# Designing a minibinder against a Pseudomonas cupin type-2 domain-containing protein

Target sequence: MKPSMLTPLFTALIALALQGCSNSASTVAIERKVLLQSSASWDSTPYTHYPYAEPQLSVLKLKIPANTQLPWHRHAMPNAAYVLSGELTIESKESGQVRRVKQGEAVAEMVNITHRGVTGEEPVELIVFYAGSEGIPLSE

Starting binder sequence: NLEEFLAGYSPETQKDAKRQYKIQAKYLEKKLDAAGVTDPEERQAAIEKFFEKFQARVAAAHPIDQ

Structure prediction before any mutation:
Amino acid sequence: MKPSMLTPLFTALIALALQGCSNSASTVAIERKVLLQSSASWDSTPYTHYPYAEPQLSVLKLKIPANTQLPWHRHAMPNAAYVLSGELTIESKESGQVRRVKQGEAVAEMVNITHRGVTGEEPVELIVFYAGSEGIPLSE
Amino acid sequence: NLEEFLAGYSPETQKDAKRQYKIQAKYLEKKLDAAGVTDPEERQAAIEKFFEKFQARVAAAHPIDQ
């Protein structure tokens, strides 16, 4: 008499139970949402490298009044922004391309390309992260 | 000797590296002045150390493929 038929069924039930238990036992989970992951700025210009100096991170919180056009500028390092409130429009000087960034959105900013931020009827609050280097100004 | 170092890199890398070198060298000069470093030999040693690190970073960022 051979009990081999019971062993496969028992094994299958254990596998299902373990899978189900794993799914059911997860009552608290880390919620993760990718806001930005890019190898290029918002206009599809590829990032090529970080600055050739010692890393120095900067995180700025900016409050921009309504109806404002910031000066034309550029950055020598990869940087990203996250809009806390309002809507920021980014304008490239040479191409005339624009990108609107709404509350809760992140944007891959331009490196070595002249651009500016523009606000409409609402002020804008944002966080900007710069992957910079000591001695290199954040804006030029 | 920055030109000699950069000669093997693409035109785009040469342009970007020259621009960053100029900015960083100016910053180094300001740092030395603020620290009261006036001895020419000490200043030259700092510039040489800066240039050596700069070269290493450019080479690391842009591997040459023939």
């Amino acid at each position: 008499m051979k009990p081999s038929m019971l062993t496969p069924l028992f094994t299958a039930l254990i596998a299902l139970a373990l899978q189900g238990c794993s799914n059911s036992a997860s009552t608290v989970a880390i919620e993760r949402k990718v806001l930005l992951q890019s190898s290029a700025s918002w206009d599809s210009t590829p990032y090529t490298h970080y600055p050739y100096a010692e890393p120095q991170l900067s995180v700025l919180k900016l409050k921009i009044p309504a109806n404002t056009q910031l000066p034309w500028h550029r950055h020598a390092m990869p940087n990203a922004a996250y809009v806390l409130s309002g809507e920021l429009t980014i304008e490239s000087k040479e191409s005339g391309q624009v990108r609107r960034v709404k509350q809760g959105e992140a944007v891959a900013e331009m490196v070595n390309i002249t651009h500016r931020g523009v606000t409409g009827e609402e002020p804008v609050e944002l966080i900007v992260f710069y992957a910079g280097s000591e001695g290199i100004p954040l804006s030029e | 000797n920055l030109e000699e170092f950069l000669a093997g890199y693409s035109p785009e890398t040469q342009k970007d590296a020259k621009r960053q070198y100029k900015i960083q060298a100016k910053y180094l000069e300001k740092k030395l002045d603020a620290a009261g470093v006036t001895d020419p030999e000490e200043r030259q040693a700092a510039i040489e150390k800066f240039f050596e690190k700069f070269q290493a970073r450019v080479a690391a960022a842009h591997p040459i493929d023939q």

The structures and binding effects described here are computed predictions, and however plausible, none has been measured.

## 1. R57T

Problem: Binder Arg57, on helix 3, lies against target Tyr52, Ala53 and Glu54, with a hydrogen bond to the Ala53 backbone and a salt bridge to Glu54. How does R57T change predicted affinity?

Solution: It probably lowers it. The complex cannot be modelled with confidence, and threonine may be too short to cover this stretch of target loop. The starting design remains the baseline.

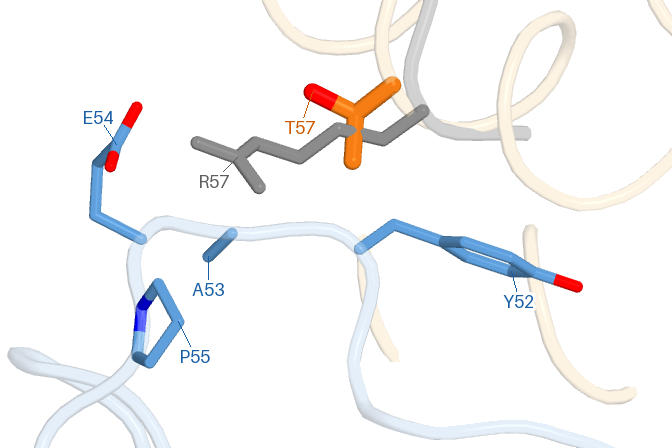
R57T near target Tyr52, Ala53 and Glu54, with the old side chain in gray, the new one in orange and the target in blue. In every panel, a dashed line is a polar contact in that particular model; the description keeps to bonds found in a majority of the models.

## 2. Y27R + K53Y

Problem: Binder Tyr27, on helix 2, hydrogen-bonds to target Glu134 and rests against it and Gly135. Binder Lys53, on helix 3, only grazes target Glu54. How would binding shift with Y27R + K53Y?

Solution: It would likely weaken, and no reliable pose emerges. Arginine could in principle pair with Glu134, but a flat ring may suit the surface at Gly135 better. Either substitution could be responsible.

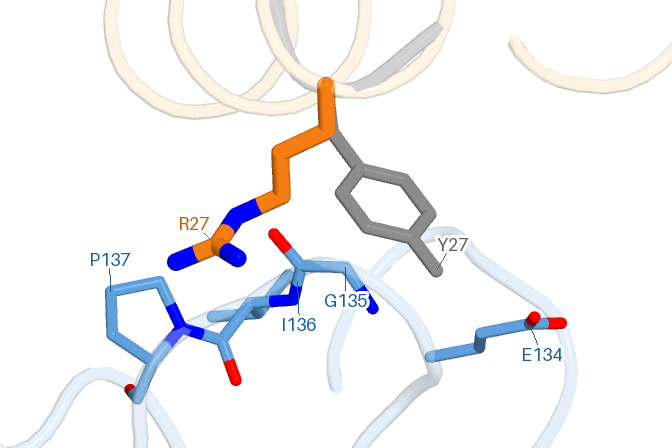
Y27R overlaid on the baseline pose, near target Glu134 and Gly135.

## 3. A17G + R19Y + R57M

Problem: On helix 2, binder Ala17 touches target Tyr52, while binder Arg19 bonds with target Asn112 and Glu140 but sits near the like-charged Arg74. Binder Arg57 spans target Tyr52 to Glu54. Does A17G + R19Y + R57M undermine the baseline?

Solution: Yes, binding is predicted to weaken, and the binder's placement becomes uncertain. Both arginines' salt bridges are forfeited and glycine tends to loosen a helix, costs that may outweigh any relief from repulsion.

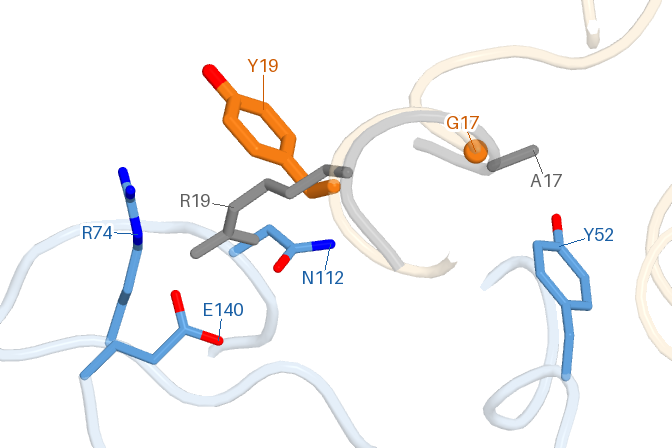
R19Y and A17G overlaid on the baseline pose, near target Tyr52, Arg74, Asn112 and Glu140.

## 4. Q24H + Y27G + A61G

Problem: Binder Gln24, on helix 2, hydrogen-bonds to the target's Tyr52 backbone and touches Ile136. Binder Tyr27 covers target Glu134 and Gly135, and binder Ala61, on helix 3, meets target Tyr52. What does Q24H + Y27G + A61G do to affinity?

Solution: It probably reduces it, with no dependable pose to inspect. The glycines remove contact surface and may destabilize both helices, so histidine's own effect is unclear.

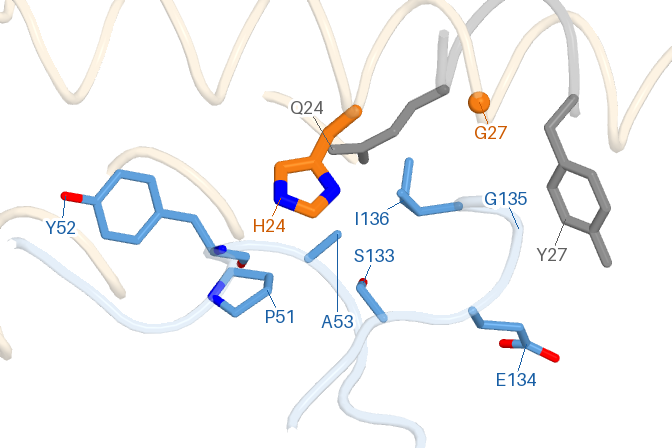
Q24H and Y27G near target Tyr52, Glu134, Gly135 and Ile136.

## 5. Q24L

Problem: Binder Gln24 offers a polar amide to the target's Tyr52 backbone while lying against Ile136. How would binding shift if the binder took on Q24L?

Solution: It would probably strengthen a great deal. Leucine gives up the hydrogen bond and nestles against target Ala53, Gly135 and Ile136, a nonpolar patch that seems to reward burial more. Binder Gln20 also reaches Ile136, and binder Lys53 gains a salt bridge to target Glu54. Q24L joins the baseline.

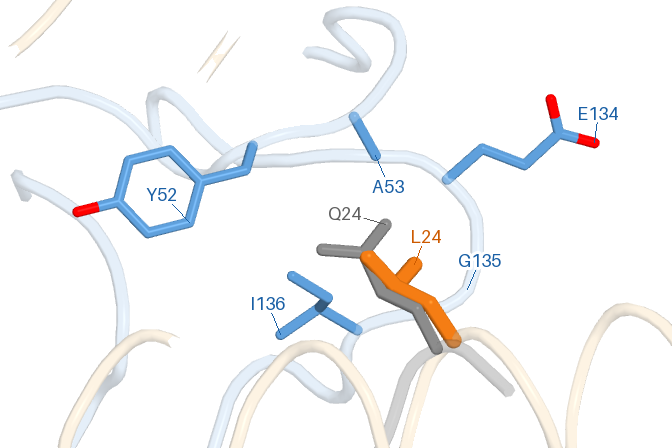
Q24L near target Tyr52, Ala53, Gly135 and Ile136.

## 6. A25V

Problem: Binder Ala25, on helix 2, has no lasting contact with the target. Does A25V undercut what the baseline does well?

Solution: No, it is predicted to keep pace. Valine makes no steady contact either, so its extra bulk presumably has nothing to work on. The baseline keeps alanine.

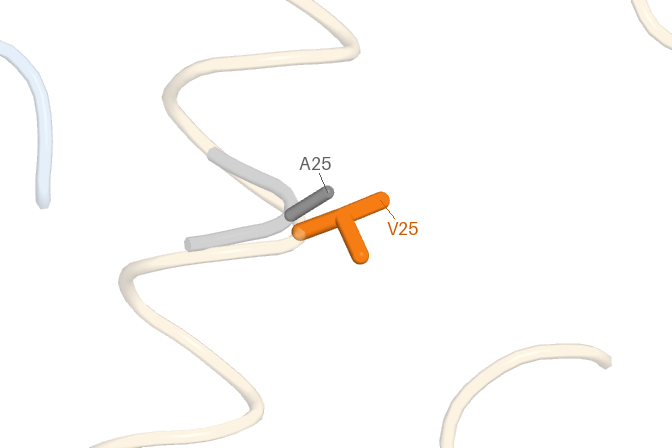
A25V, with no target residue close enough to draw.

## 7. Q20E + L24K + Y27W

Problem: On helix 2, binder Gln20 touches target Pro51, Tyr52 and Ile136 and hydrogen-bonds to the Tyr52 backbone. Binder Leu24 and Tyr27 cover target Ala53 and Glu134 to Ile136. How does Q20E + L24K + Y27W change affinity?

Solution: It probably lowers it sharply, and the model finds no convincing fit. Burying charges against largely nonpolar surface is a likely cost, though tryptophan's bulk could contribute.

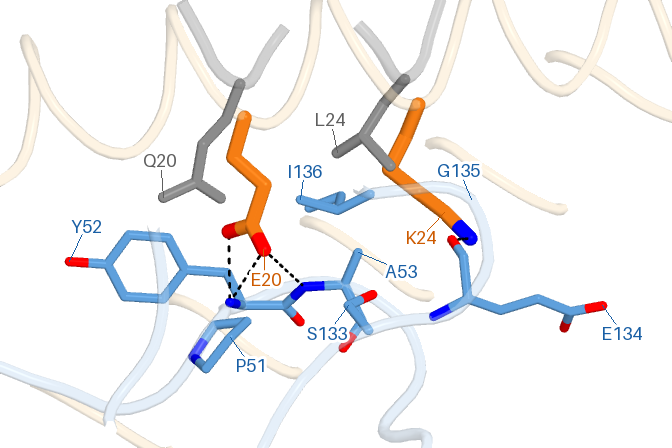
Q20E and L24K near target Pro51, Tyr52, Ala53 and Ile136.

## 8. Q20K + R57Q

Problem: Binder Gln20 and Arg57 both contact target Tyr52, and Arg57 also pairs with target Glu54. How would binding respond to Q20K + R57Q?

Solution: It would likely weaken greatly, and the pose is unresolved. Lysine brings a charge near target Pro51 and Ile136, while glutamine has less reach than arginine and cannot form its salt bridge. Both could hurt.

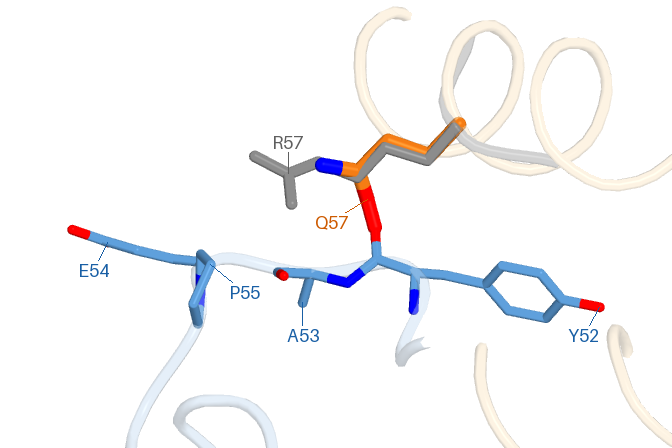
R57Q near target Tyr52, Ala53 and Glu54.

## 9. F54L

Problem: Binder Phe54, on helix 3, presses against target Tyr52. Does F54L undermine the baseline?

Solution: Yes, severely, according to the prediction, which yields no trustworthy pose. Leucine is still hydrophobic, so the loss suggests that the size and shape of the phenyl ring matter, whether for meeting Tyr52 or for bracing the binder's helices.

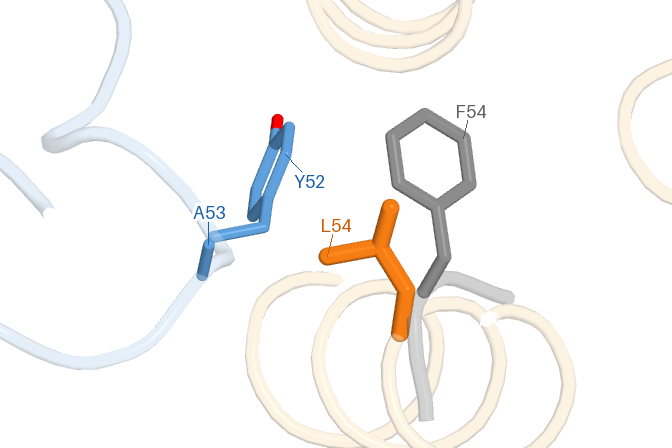
F54L near target Tyr52 and Ala53.

## 10. D16S + R57M

Problem: Binder Asp16, on helix 2, hydrogen-bonds to target His49 and Asn112. Binder Arg57 combines packing along target Tyr52 to Glu54 with polar bonds. What does D16S + R57M do to affinity?

Solution: It probably lowers it. Serine holds His49 but loses Asn112. Methionine still covers Tyr52 and Ala53 but loses the backbone bond and its hold on Glu54, and binder Leu24 slips off target Gly135. The thinner interface plausibly explains the decline.

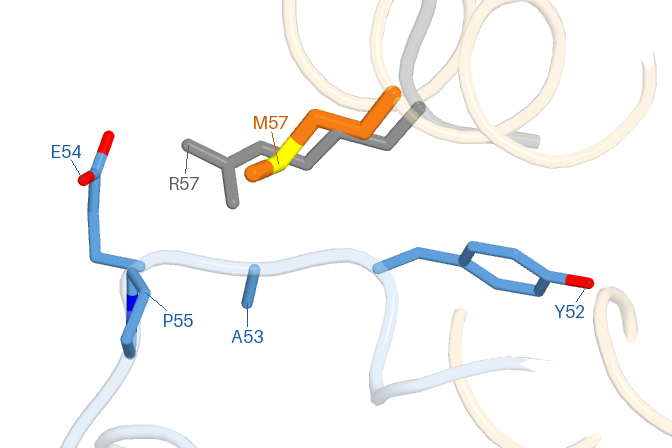
R57M near target Tyr52, Ala53 and Glu54.

## 11. F54D

Problem: Binder Phe54 sets a nonpolar ring against target Tyr52. How would binding shift with F54D?

Solution: It would likely become far weaker, and the binder cannot be placed reliably. Aspartate is small, charged and costly to strip of water, making it a poor stand-in for the ring.

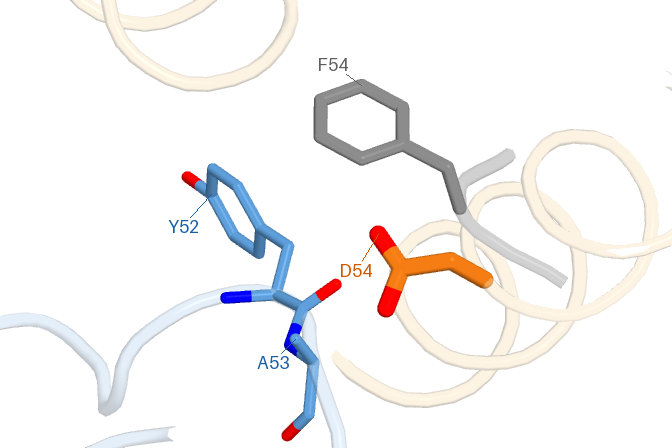
F54D overlaid on the baseline pose, near target Tyr52 and Ala53.

## 12. K18R + Q20W + I23M

Problem: On helix 2, binder Lys18 has no steady target contact, Gln20 meets target Pro51, Tyr52 and Ile136, and binder Ile23 also touches Ile136. Does K18R + Q20W + I23M undermine the baseline?

Solution: No, it is predicted to build on it. Tryptophan keeps glutamine's neighbors, extends to target His49 and Ala76, and hydrogen-bonds to the Ala76 backbone in place of Tyr52's. Met23 stays on Ile136, and Arg18 remains uninvolved.

Binder Ala17, Leu24 and Lys53 lose their links to target Tyr52, Gly135 and Glu54, respectively. The broad indole ring may more than compensate, though this design cannot apportion credit. All three substitutions carry forward.

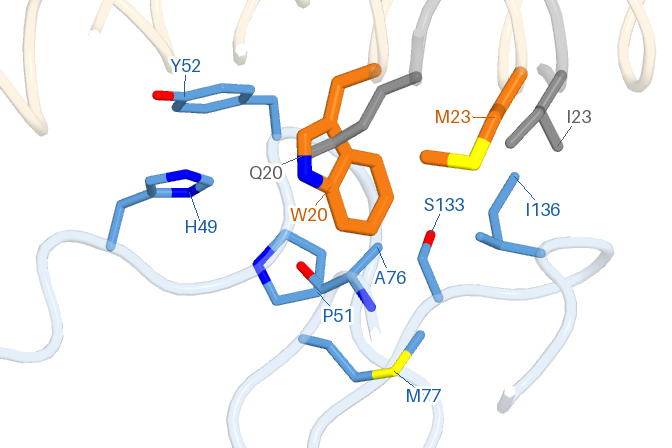
Q20W and I23M near target His49, Pro51, Tyr52, Ala76 and Ile136.

## 13. R57G

Problem: Binder Arg57 still runs along target Tyr52, Ala53 and Glu54, with its salt bridge intact. How does R57G change affinity?

Solution: It probably lowers it greatly. Glycine merely brushes Tyr52, leaving the loop uncovered and perhaps loosening helix 3. New contacts from binder Asp16 to target Tyr52 and binder Ala61 to target His49 apparently cannot compensate.

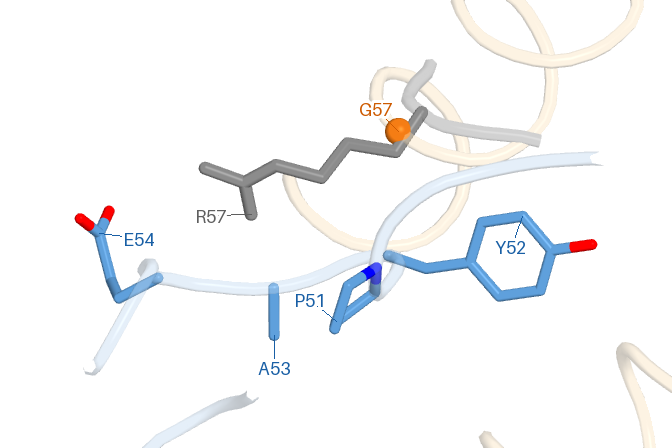
R57G near target Tyr52, Ala53 and Glu54.

## 14. R57Y + A61Q

Problem: Binder Arg57 covers target Tyr52 to Glu54, while binder Ala61 only skims target Thr48, His49 and Tyr52. How would binding shift with R57Y + A61Q?

Solution: It would probably strengthen. Tyrosine covers the same stretch as arginine, so the salt bridge appears dispensable in this combination. Glutamine reaches His49 and Tyr50 and hydrogen-bonds to the Tyr50 backbone. Binder Asp16 trades its bonds to target His49 and Asn112 for one to Thr48, and binder His62 leaves His49.

Broad coverage plus a new backbone bond may explain the gain. Both substitutions enter the baseline.

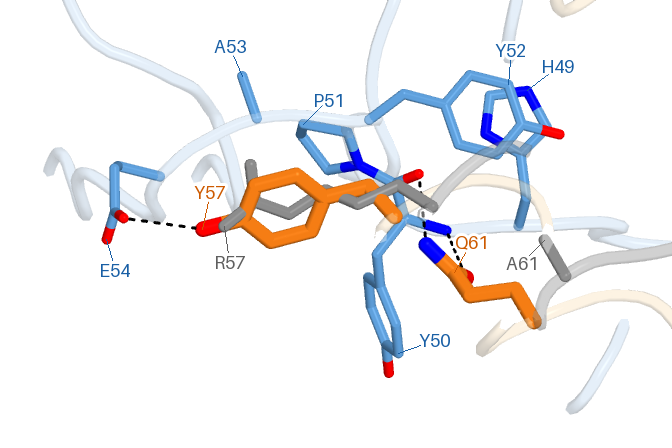
R57Y and A61Q along the target loop from His49 to Glu54.

## 15. Q61E

Problem: Binder Gln61 lies against target His49 and Tyr50 and bonds to the Tyr50 backbone. Does Q61E erode the baseline's binding?

Solution: Yes, it probably does. Glutamate retains those contacts and adds target Tyr52. Binder Asp16 regains its bond to His49, while binder Trp20 loses target Ser133. These changes do not clearly explain the decline, but partly burying a charge may cost more than burying an amide.

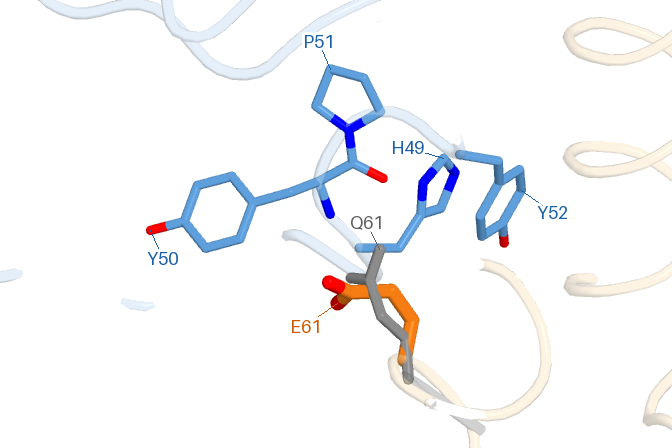
Q61E near target His49, Tyr50 and Tyr52.

## 16. D16T + F54I

Problem: Binder Asp16 hydrogen-bonds to target Thr48 and touches His49, and binder Phe54 leans on target Tyr52. What does D16T + F54I do to affinity?

Solution: It probably cuts it steeply, leaving the pose in doubt. Both replacements are beta-branched, a shape helices tend to dislike. Given F54L, losing the ring is a likely cause, though threonine may add to it.

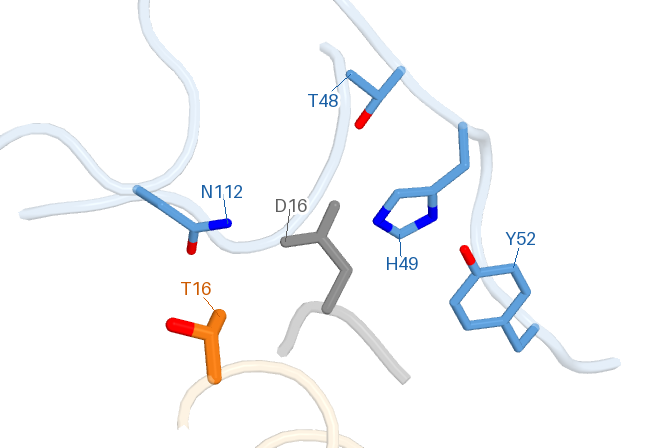
D16T overlaid on the baseline pose, near target Thr48 and His49.

## 17. L24W + F54Y

Problem: Binder Leu24 fits against target Ala53 and Ile136, and binder Phe54 against target Tyr52. How would binding respond to L24W + F54Y?

Solution: It would likely weaken a lot. Tyr54 maintains the Tyr52 contact, but Trp24 only grazes Ile136. Binder Trp20 loses its bond to target Ala76 and binder Gln61 leaves target His49, although binder Arg19 gains a salt bridge to target Glu140. Tryptophan may be too bulky here, but tyrosine's added hydroxyl could also disturb the fit.

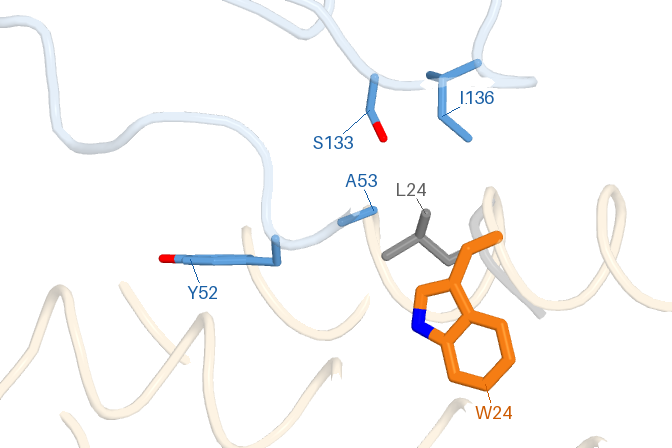
L24W near target Tyr52, Ala53 and Ile136.

## 18. R19K + W20Q

Problem: Binder Arg19 touches and hydrogen-bonds to target Asn112. Binder Trp20 contacts target His49, Pro51, Tyr52, Ala76, Met77, Ser133 and Ile136, bonding to the Ala76 backbone. Does R19K + W20Q undermine the baseline?

Solution: Yes, weaker binding is predicted. Lysine keeps the Asn112 bond and pairs with target Glu140, but sits near the target's positive Arg74. Glutamine bonds to the Tyr52 and Ala76 backbones yet lies against only Tyr52 and Ile136. Binder Asp16 switches back to His49 and Asn112, and binder Met23 loses Ala76. The added polar bonds seem unable to replace tryptophan's buried surface.

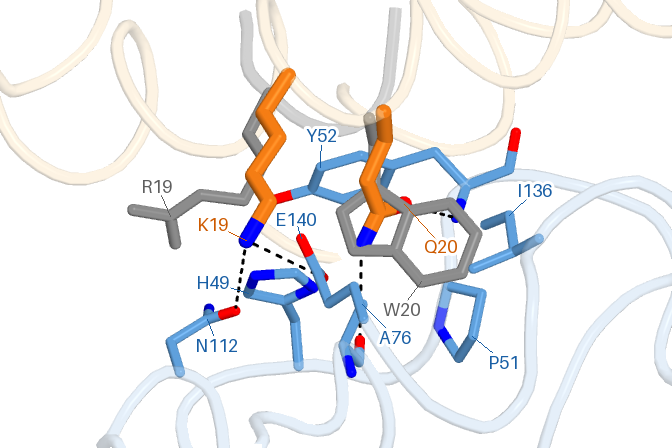
W20Q and R19K near target Tyr52, Ala76, Asn112, Ile136 and Glu140.

## 19. W20M + Q61T

Problem: Binder Trp20 fills the space between several target loops and bonds to the Ala76 backbone, while binder Gln61 bonds to the target's Tyr50 backbone. How does W20M + Q61T change affinity?

Solution: It probably lowers it drastically, and no credible pose remains. Methionine lacks the indole's breadth and its hydrogen-bond donor, and threonine may fall short of Tyr50. Their separate effects are unknown.

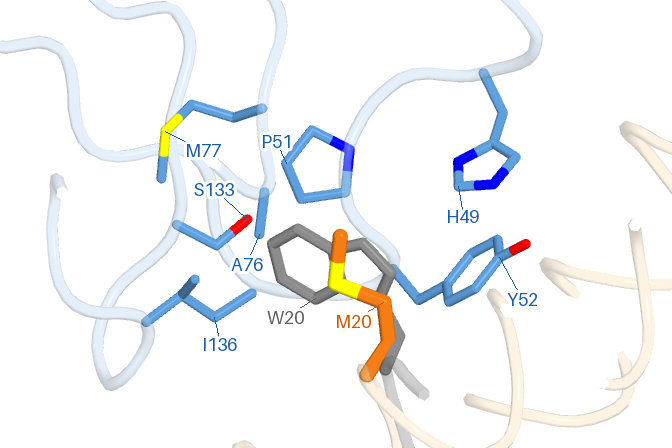
W20M near target His49, Pro51, Tyr52, Ala76, Met77 and Ile136.

## What this target wants from a binder

Design 14 is the best overall, with a confidently modelled interface and predicted binding far stronger than the start. It carries K18R + Q20W + I23M + Q24L + R57Y + A61Q.

Final sequence: NLEEFLAGYSPETQKDARRWYKMLAKYLEKKLDAAGVTDPEERQAAIEKFFEKFQAYVAAQHPIDQ

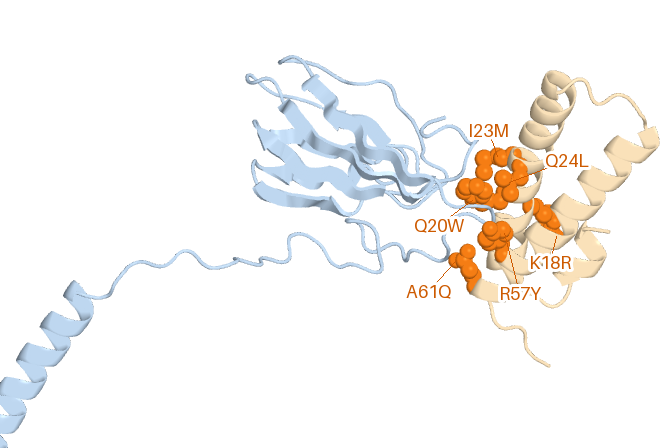
The final complex, with the target in pale blue, the binder in pale orange and side chains that differ from the start as orange spheres.

The predictions favor close packing around target Tyr52 and Ile136. On binder helix 2, that means a broad ring with a hydrogen-bond donor at 20 and a medium-sized hydrophobe at 24, where leucine gives the only gain traced to a single substitution. Binder Met23 and Tyr27 extend the coverage, while Asp16 and Arg19 supply hydrogen bonds to target Thr48 and Asn112.

On helix 3, the predictions favor phenylalanine at 54, a large side chain such as tyrosine at 57, and a neutral amide at 61 that reaches the target's Tyr50 backbone. Binder Val58 and His62, never varied, complete the surround of target Tyr52.

The models disfavor replacing Phe54, shrinking position 57 and putting glutamate at 61. Less certainly, since these came with other changes, they also disfavor charges at 20 or 24, tryptophan at 24 and glycines in the contact helices.